# Mutating an antibody Fv against a DUF465 protein

The target was a DUF465 domain-containing protein from Alphaproteobacteria.

Target sequence: MSTDISECITLAKAELQVAKQKIAAELSDYPTPVAGCDAQFNHLLAQRHRVNAALEALAAAPHVPTPRQPE

Starting Fv, with heavy and light chains each numbered sequentially: VH: EVQLEQSGAELMKPGASVKISCKATGYSLSDDETEWIKQRPGHSLEWIGEIEYSAGFTYYNEKVKGKVTFTADASSNTAYMQLSSLTSEDSAVYYCARSGTAMDYWGQGTTLTVSS VL: DIELTQSPATLSVTPGDSVSLSCRASQSVDEYLHWYQQKSHESPRLLIKYTDTLESGIPSRFSGSGSGTDFTLSINSVETEDFGVYFCQQSSSLHSTFGGGTKLDIK

Co-folded model of the target and the binder:
Amino acid sequence: MSTDISECITLAKAELQVAKQKIAAELSDYPTPVAGCDAQFNHLLAQRHRVNAALEALAAAPHVPTPRQPE
Amino acid sequence: EVQLEQSGAELMKPGASVKISCKATGYSLSDDETEWIKQRPGHSLEWIGEIEYSAGFTYYNEKVKGKVTFTADASSNTAYMQLSSLTSEDSAVYYCARSGTAMDYWGQGTTLTVSS
Amino acid sequence: DIELTQSPATLSVTPGDSVSLSCRASQSVDEYLHWYQQKSHESPRLLIKYTDTLESGIPSRFSGSGSGTDFTLSINSVETEDFGVYFCQQSSSLHSTFGGGTKLDIK
């Protein structure tokens, strides 16, 4: 993987961590939710799921091909 | 390698307090939520709450309001759960878990026995 | 709270049988439904996340399906190491909840 690609992936992970922190801050500032009834609060949780899934996908190493003998 | 190592079993008297630790290796606690789960013998798993350490976010199950406090120490990469005013209802195995997409790594559990 | 109801409570099978375990939610949890296995004296282990995504390192005989309120964990050709208790868990709300569990016993 070229240095430019690896650097782009590193920056994307960093931005996703910032998004995750912003979501956590919004959850922390949110008024105490009444059980099961706040659509905006649940939307923030759905966004957290998306960000966490993206971070997991970027953390997974791609398959590294075994070098081939030419023939 | 991701691992969560919890502190050892505790034998406590009613009315006391206990602090259970959960040391993370292989990742930073600031990167993921840490969940706490209770399991009494013969019962299902009961979610206690979570801490997102980097934003100082804590959220507790209403059933444990006033009984449980979550903290974390960045320098040791360790999360803590303190239980206060112990009763026999608090006798259980307690787990910590990392909650990225789901609870993919769990501590080994800490057995708390509260006996008169 | 979102209630998760698992059935059956106990399922007795012979190794080699194929089984399905049910989890029903009291309201939609979208795809945010996960399955765990807990063997005697062990911590739970994540098997399936987001309804149908097999966790790395989990045998392909495990699969998940469903949507919204009705979810199924399937085990194709049960092996002796599969006996234990299976829990579903929802993370659709911040107050996460678990089902009561299905015990998979040897017949």

Nothing here was measured in a lab: every structure and every effect on binding was a computed prediction.

## Heavy D31S, Y59W and T101K with light L94A

For binding to the target, these mutations were predicted to be detrimental, and the mutant could not be placed reliably. Originally, heavy T101 in CDR-H3 sat against target N52 and A53 and hydrogen-bonded to E56, while light L94 covered target F41 and L45. Lysine may have been too long for the first site and alanine too short for the second, though neither was tested alone.

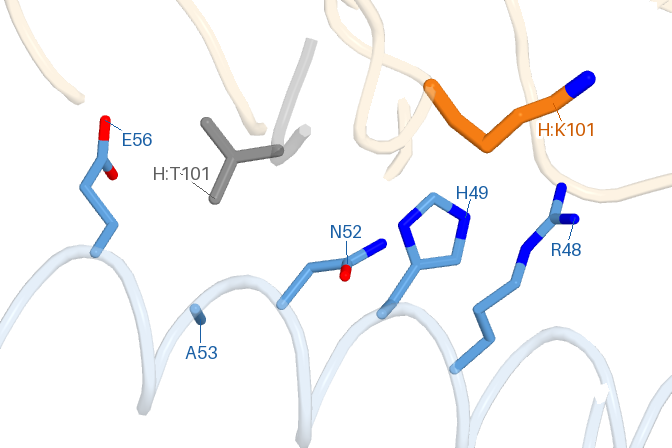
Heavy T101K overlaid on the earlier pose near target N52, A53 and E56, with the old side chain gray, the new one orange and target residues blue. In every panel, a dashed line is a polar contact in that particular model; the text counts only contacts that most of the models share.

## Heavy A55L and G100E

Following these two mutations, the modelled complex showed greatly impaired binding and no dependable arrangement. Heavy A55 had rested on target A24, and the backbone of heavy G100 had hydrogen-bonded to target N52. Glycine lets a loop approach a helix closely, so glutamate may have crowded the site or brought unwelcome charge near target E56.

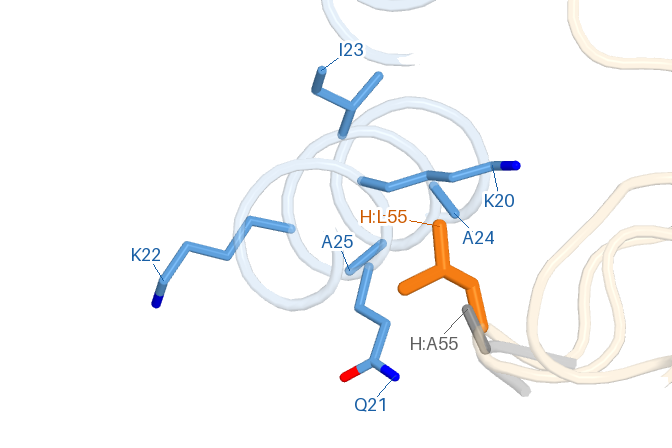
Heavy A55L overlaid on the earlier pose, beside target K20 through A25.

## Heavy D32E, E33D and G56I with light Y32F

This mutant showed far poorer predicted binding, and its position was uncertain. Heavy D32 had formed a salt bridge with target K20, and heavy E33 with both target K20 and R48. Swapping the acids preserved charge but changed reach, which could have upset those pairings. Isoleucine also added bulk where heavy G56 had grazed target S28.

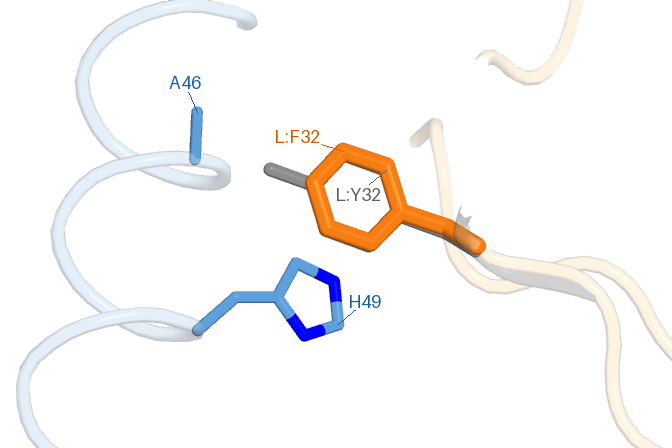
Light Y32F overlaid on the earlier pose, beside target A46 and H49.

## Heavy D31L, S54V and F57L with light S91K

These substitutions reduced predicted affinity and left no trustworthy pose. Heavy F57 in CDR-H2 had lain against target L27 and S28, and light S91 in CDR-L3 had hydrogen-bonded to target H49. Losing the aromatic ring or forcing a long lysine into the serine's place might explain the decline.

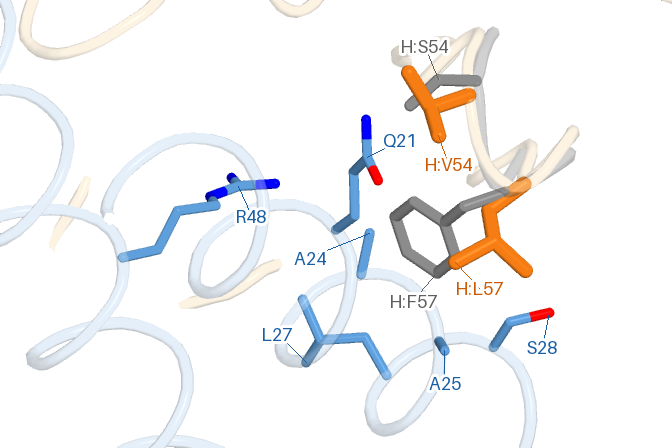
Heavy F57L and S54V overlaid on the earlier pose, near target Q21, A24, L27 and S28.

## Heavy F57I, Y59V, S99T and T101Y

Bearing these mutations, the binder was expected to bind much less strongly. Heavy Y59 and S99 had made no consistent contact, so the likelier causes were the lost ring at heavy 57 and the bulky new one at heavy 101, beside target N52, A53 and E56. The predicted complex was too uncertain to confirm either.

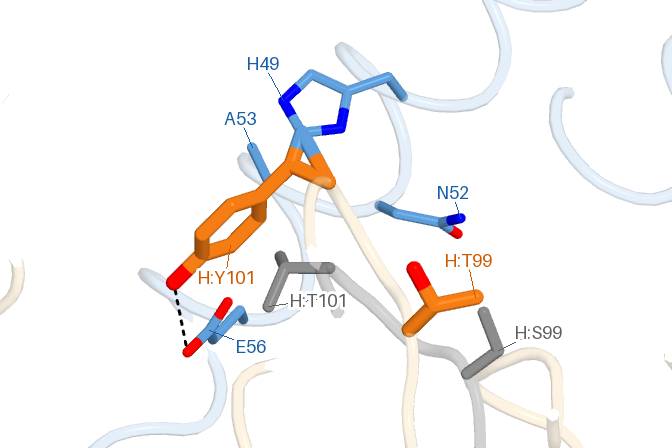
Heavy T101Y and S99T with target H49, N52, A53 and E56.

## Heavy Y59H and G100D with light Y32N and L94I

This combination was strongly detrimental to computed binding, with no convincing placement, so the starting Fv remained the best design so far. An acid again replaced the glycine beside target N52. Light Y32 gave up the ring that had leaned on target H49, and light L94I reshaped the side chain facing target F41 and L45. Any of these could have spoiled the fit.

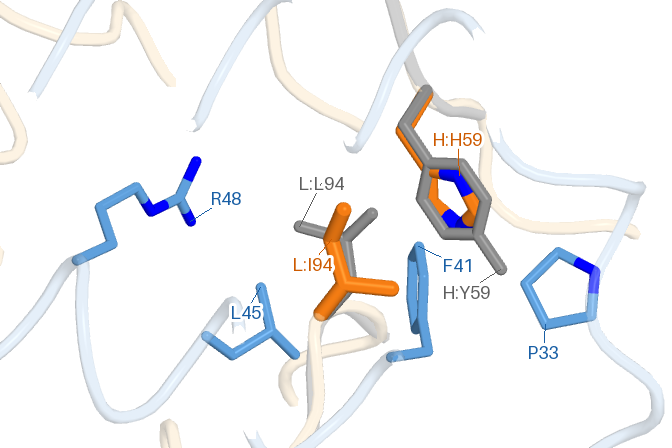
Light L94I and heavy Y59H overlaid on the earlier pose, near target F41, L45 and R48.

## Heavy D31E with light S96Y

Following this pair of mutations, the complex showed improved predicted binding, and both were carried forward. Light S96 in CDR-L3 had made no lasting contact, whereas the longer tyrosine hydrogen-bonded to target R48. Heavy E31 kept the backbone hydrogen bond to target K20 but no longer lay against Q17.

Elsewhere, the backbones of heavy A55 and G56 bonded to target S28, and heavy Y59 met target F41, although heavy E33 lost its bridge to target K20. The tyrosine's reach was a plausible source of the gain, but it was not isolated.

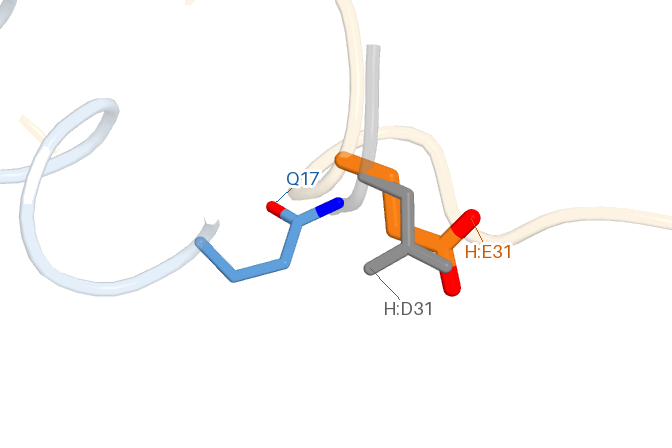
Heavy D31E beside target Q17.

## Heavy D32Y and E52D with light E55M and S92A

This mutant showed better computed binding and became the best design so far. Heavy E52 had rested on target A24, while the shorter aspartate formed a salt bridge with target K20. Heavy D32Y surrendered its own bridge to that lysine, but heavy E33 regained one and hydrogen-bonded to target N52.

Light E55M removed a negative charge near target E56, probably easing repulsion, and light 92 still only brushed target N42 and L45. Together, the mutations seemed to match the binder's acids better to the target's charges.

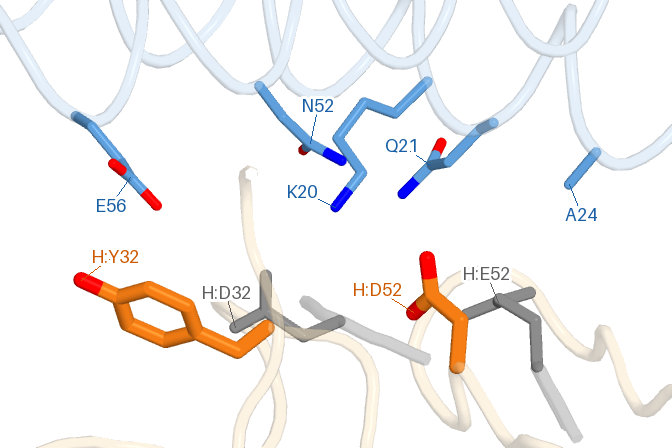
Heavy E52D and D32Y with target K20, A24 and E56.

## Heavy E33Y, Y59G and T101E with light Y32F

These substitutions sharply reduced predicted affinity. Heavy Y33 hydrogen-bonded to target R48 and N52 but, being neutral, could not keep the salt bridge to K20. Heavy Y59G removed the ring against target F41. Heavy E101 bonded to target H49 and N52, abandoning threonine's fit against A53 and E56. The new hydrogen bonds apparently did not repay the lost charge pairing and packing.

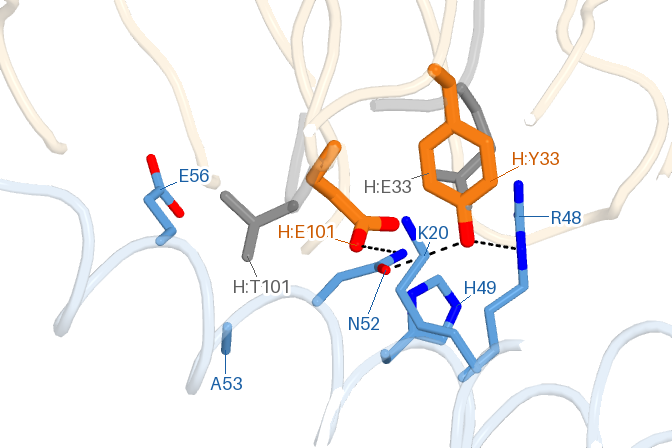
Heavy E33Y and T101E with target K20, R48, H49, N52 and E56.

## Heavy E33W, F57H and G100H with light Y50Q

With these mutations, the binder was predicted to bind less strongly, and it shifted on the target. Heavy W33 lay across target K20, A24 and R48 without a salt bridge, heavy H57 lost hold of target L27, and light Q50 let go of target H49. Heavy H100 kept its backbone bond to target N52 and reached L55 and E56, so a larger residue could fit there, at least in this altered pose.

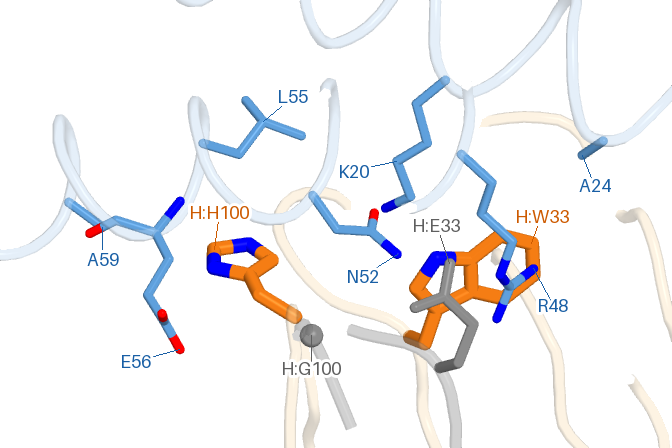
Heavy E33W and G100H with target K20, R48, N52, L55 and E56.

## Heavy D52Y, F57T and G100H with light S91R

For modelled binding, this set was highly detrimental, and no reliable complex emerged. It removed the heavy D52 charge that had paired with target K20 and the heavy F57 ring that had covered target A24 and L27. It also put large residues where small ones had bonded to target N52 and H49. The blame could not be assigned to any one change.

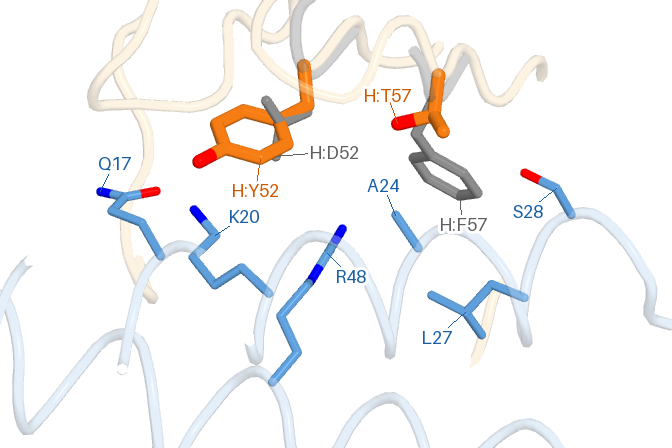
Heavy F57T and D52Y overlaid on the earlier pose, near target K20, A24 and L27.

## Heavy F57I with light Q27N, Y50W and S91T

After these mutations, the complex showed impaired predicted binding. Heavy I57 touched target A24 and S28 but missed L27, which phenylalanine had reached. Light W50 lay against target H49 and A53 without tyrosine's hydrogen bond, and light T91 kept only its backbone bond to target H49. Light 27 stayed out of contact. The bridge from heavy D52 to target K20 also disappeared, so several small losses may have added up.

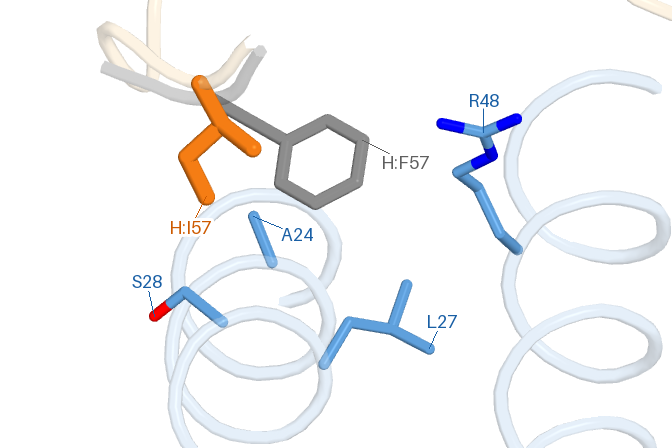
Heavy F57I with target A24, L27, S28 and R48.

## Heavy Y53S and S54G with light S91G and H95P

This mutant showed better predicted binding and took over as the best design so far. Heavy S54 had only skimmed target Q21, whereas glycine made a backbone hydrogen bond to it. Light G91 lost serine's side-chain bond to target H49 but retained the backbone one. Heavy 53 and light 95 had no regular target contact before or after. Glycine frees a backbone and proline restricts it, so altered loop shapes may have contributed.

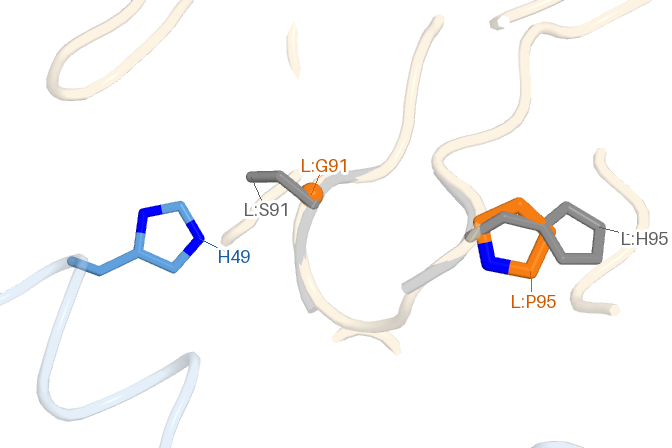
Light S91G and H95P with target H49.

## Heavy E50Y, D52E and Y59R with light Y96N

These substitutions greatly reduced computed affinity. Target R48 lost both its salt bridge with heavy E50 and its hydrogen bond with light Y96, while heavy E52 left target K20 for A24. Heavy E35 picked up a bridge to target R48, and heavy R59 bonded to the target backbone at L27 and Y30. Those replacements seemed a poor exchange for the target arginine's previous partners.

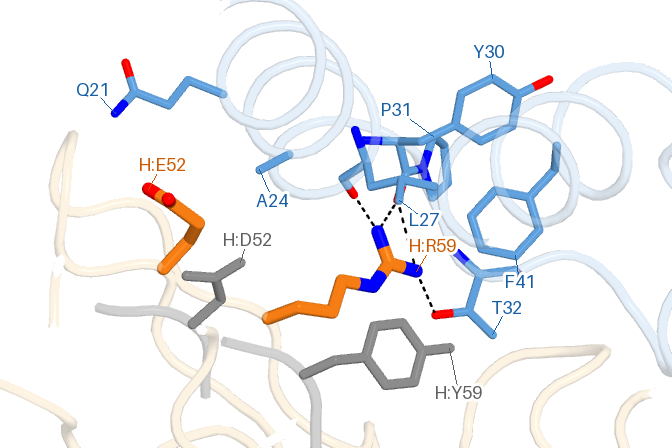
Heavy Y59R and D52E with target A24, L27, Y30 and F41.

## Heavy D52F with light G91S

Carrying these two mutations, the binder was expected to bind with roughly unchanged strength, and neither was kept. Heavy F52 traded the salt bridge for packing against target K20 and Q21, light S91 restored its side-chain bond to target H49, and heavy E31 gained contacts with target Q17 and K20. The bridge from heavy 52 therefore appeared replaceable when other contacts compensated.

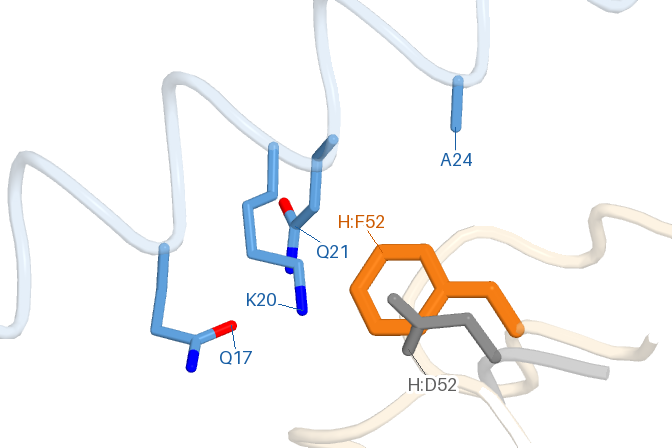
Heavy D52F with target Q17, K20, Q21 and A24.

## Heavy S30A with light Y50E

For predicted binding, this pair was about neutral, leaving the best design so far in place. Heavy 30 remained at the fringe of target Q17. In CDR-L2, light Y50E gave up both packing and a hydrogen bond with target H49, while heavy T101 engaged target E56 more fully. Either the tyrosine contributed little or that gain offset its loss.

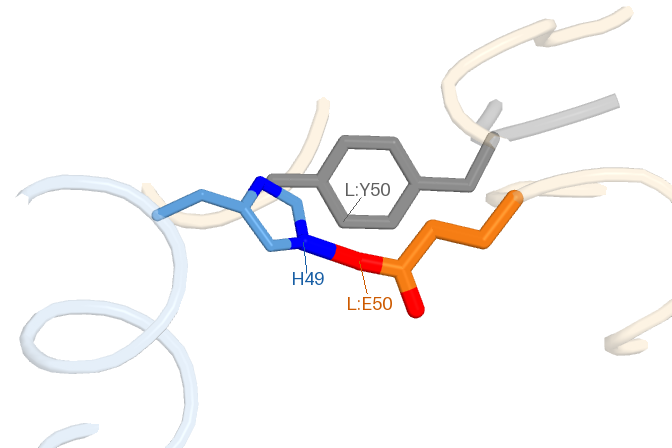
Light Y50E beside target H49.

## Heavy E31T and A55L with light G91Q and Y96E

Following these mutations, the modelled complex showed weaker binding, and the mutant was set aside. Heavy L55 spread over target K20, Q21 and A24, light Q91 added packing against target H49, and heavy 31 stayed peripheral. However, light E96 did not engage target R48 as tyrosine had, despite its complementary charge. Heavy D52 also lost its bridge to target K20, and heavy E33 its bond to target N52. These polar losses probably outweighed the added packing.

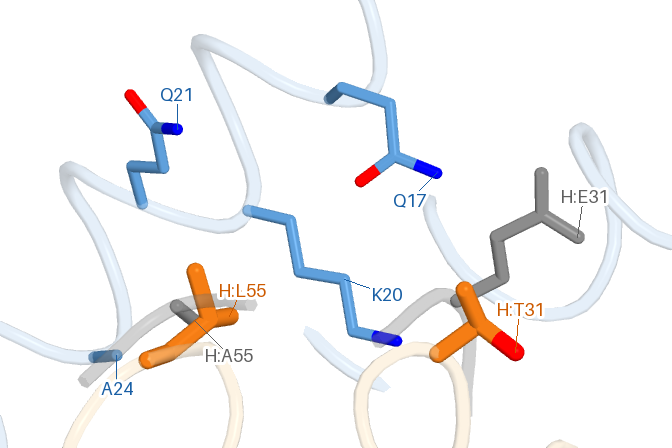
Heavy A55L and E31T with target Q17, K20, Q21 and A24.

## The design and its interface

The overall best design carried heavy D31E, D32Y, E52D, Y53S and S54G with light E55M, S91G, S92A, H95P and S96Y. Its predicted binding was far better than that of the starting Fv, although confidence in the modelled interface was only moderate.

Final sequence: VH: EVQLEQSGAELMKPGASVKISCKATGYSLSEYETEWIKQRPGHSLEWIGEIDSGAGFTYYNEKVKGKVTFTADASSNTAYMQLSSLTSEDSAVYYCARSGTAMDYWGQGTTLTVSS VL: DIELTQSPATLSVTPGDSVSLSCRASQSVDEYLHWYQQKSHESPRLLIKYTDTLMSGIPSRFSGSGSGTDFTLSINSVETEDFGVYFCQQGASLPYTFGGGTKLDIK

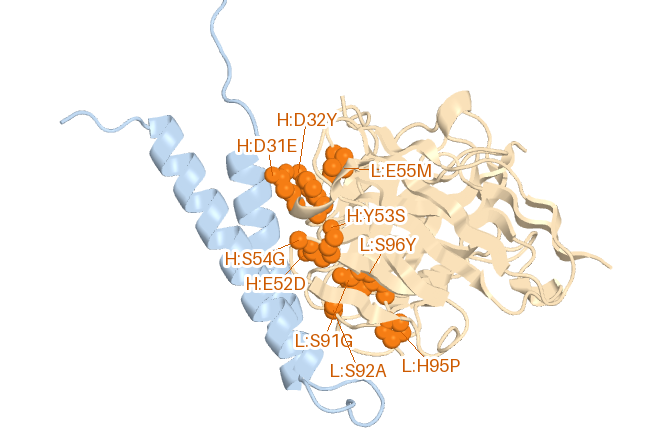
The whole final complex, with the target pale blue, the binder pale orange and side chains that differ from the start as orange spheres.

## What this target wants from a binder

Because mutations always came in groups, the preferences at single positions are inferences. The predictions favored acids facing target K20 and R48: glutamates at heavy 33 and 50, supported by a more replaceable aspartate at heavy 52. Tyrosine at light 96 reached target R48 where serine, asparagine and glutamate did not.

For the hydrophobic patches, they favored heavy F57 on target A24 and L27, heavy Y59 on target F41, and light L94 on target F41 and L45. Light Y32 covered target A46 and H49, while light Y50 appeared less essential.

Where loops approached the target's helices, small residues were preferred: heavy G54 at target Q21, heavy G100 at target N52, heavy T101 bonding to target E56, and glycine or serine at light 91 beside target H49.

The predictions argued against replacing heavy E33 or E50, swapping out heavy F57 or Y59, enlarging heavy 100, heavy 101 or light 91, and perhaps leaving an acid at light 55 near target E56. Extra contacts from bulkier residues did not rescue predicted binding in mutants that disturbed these core positions.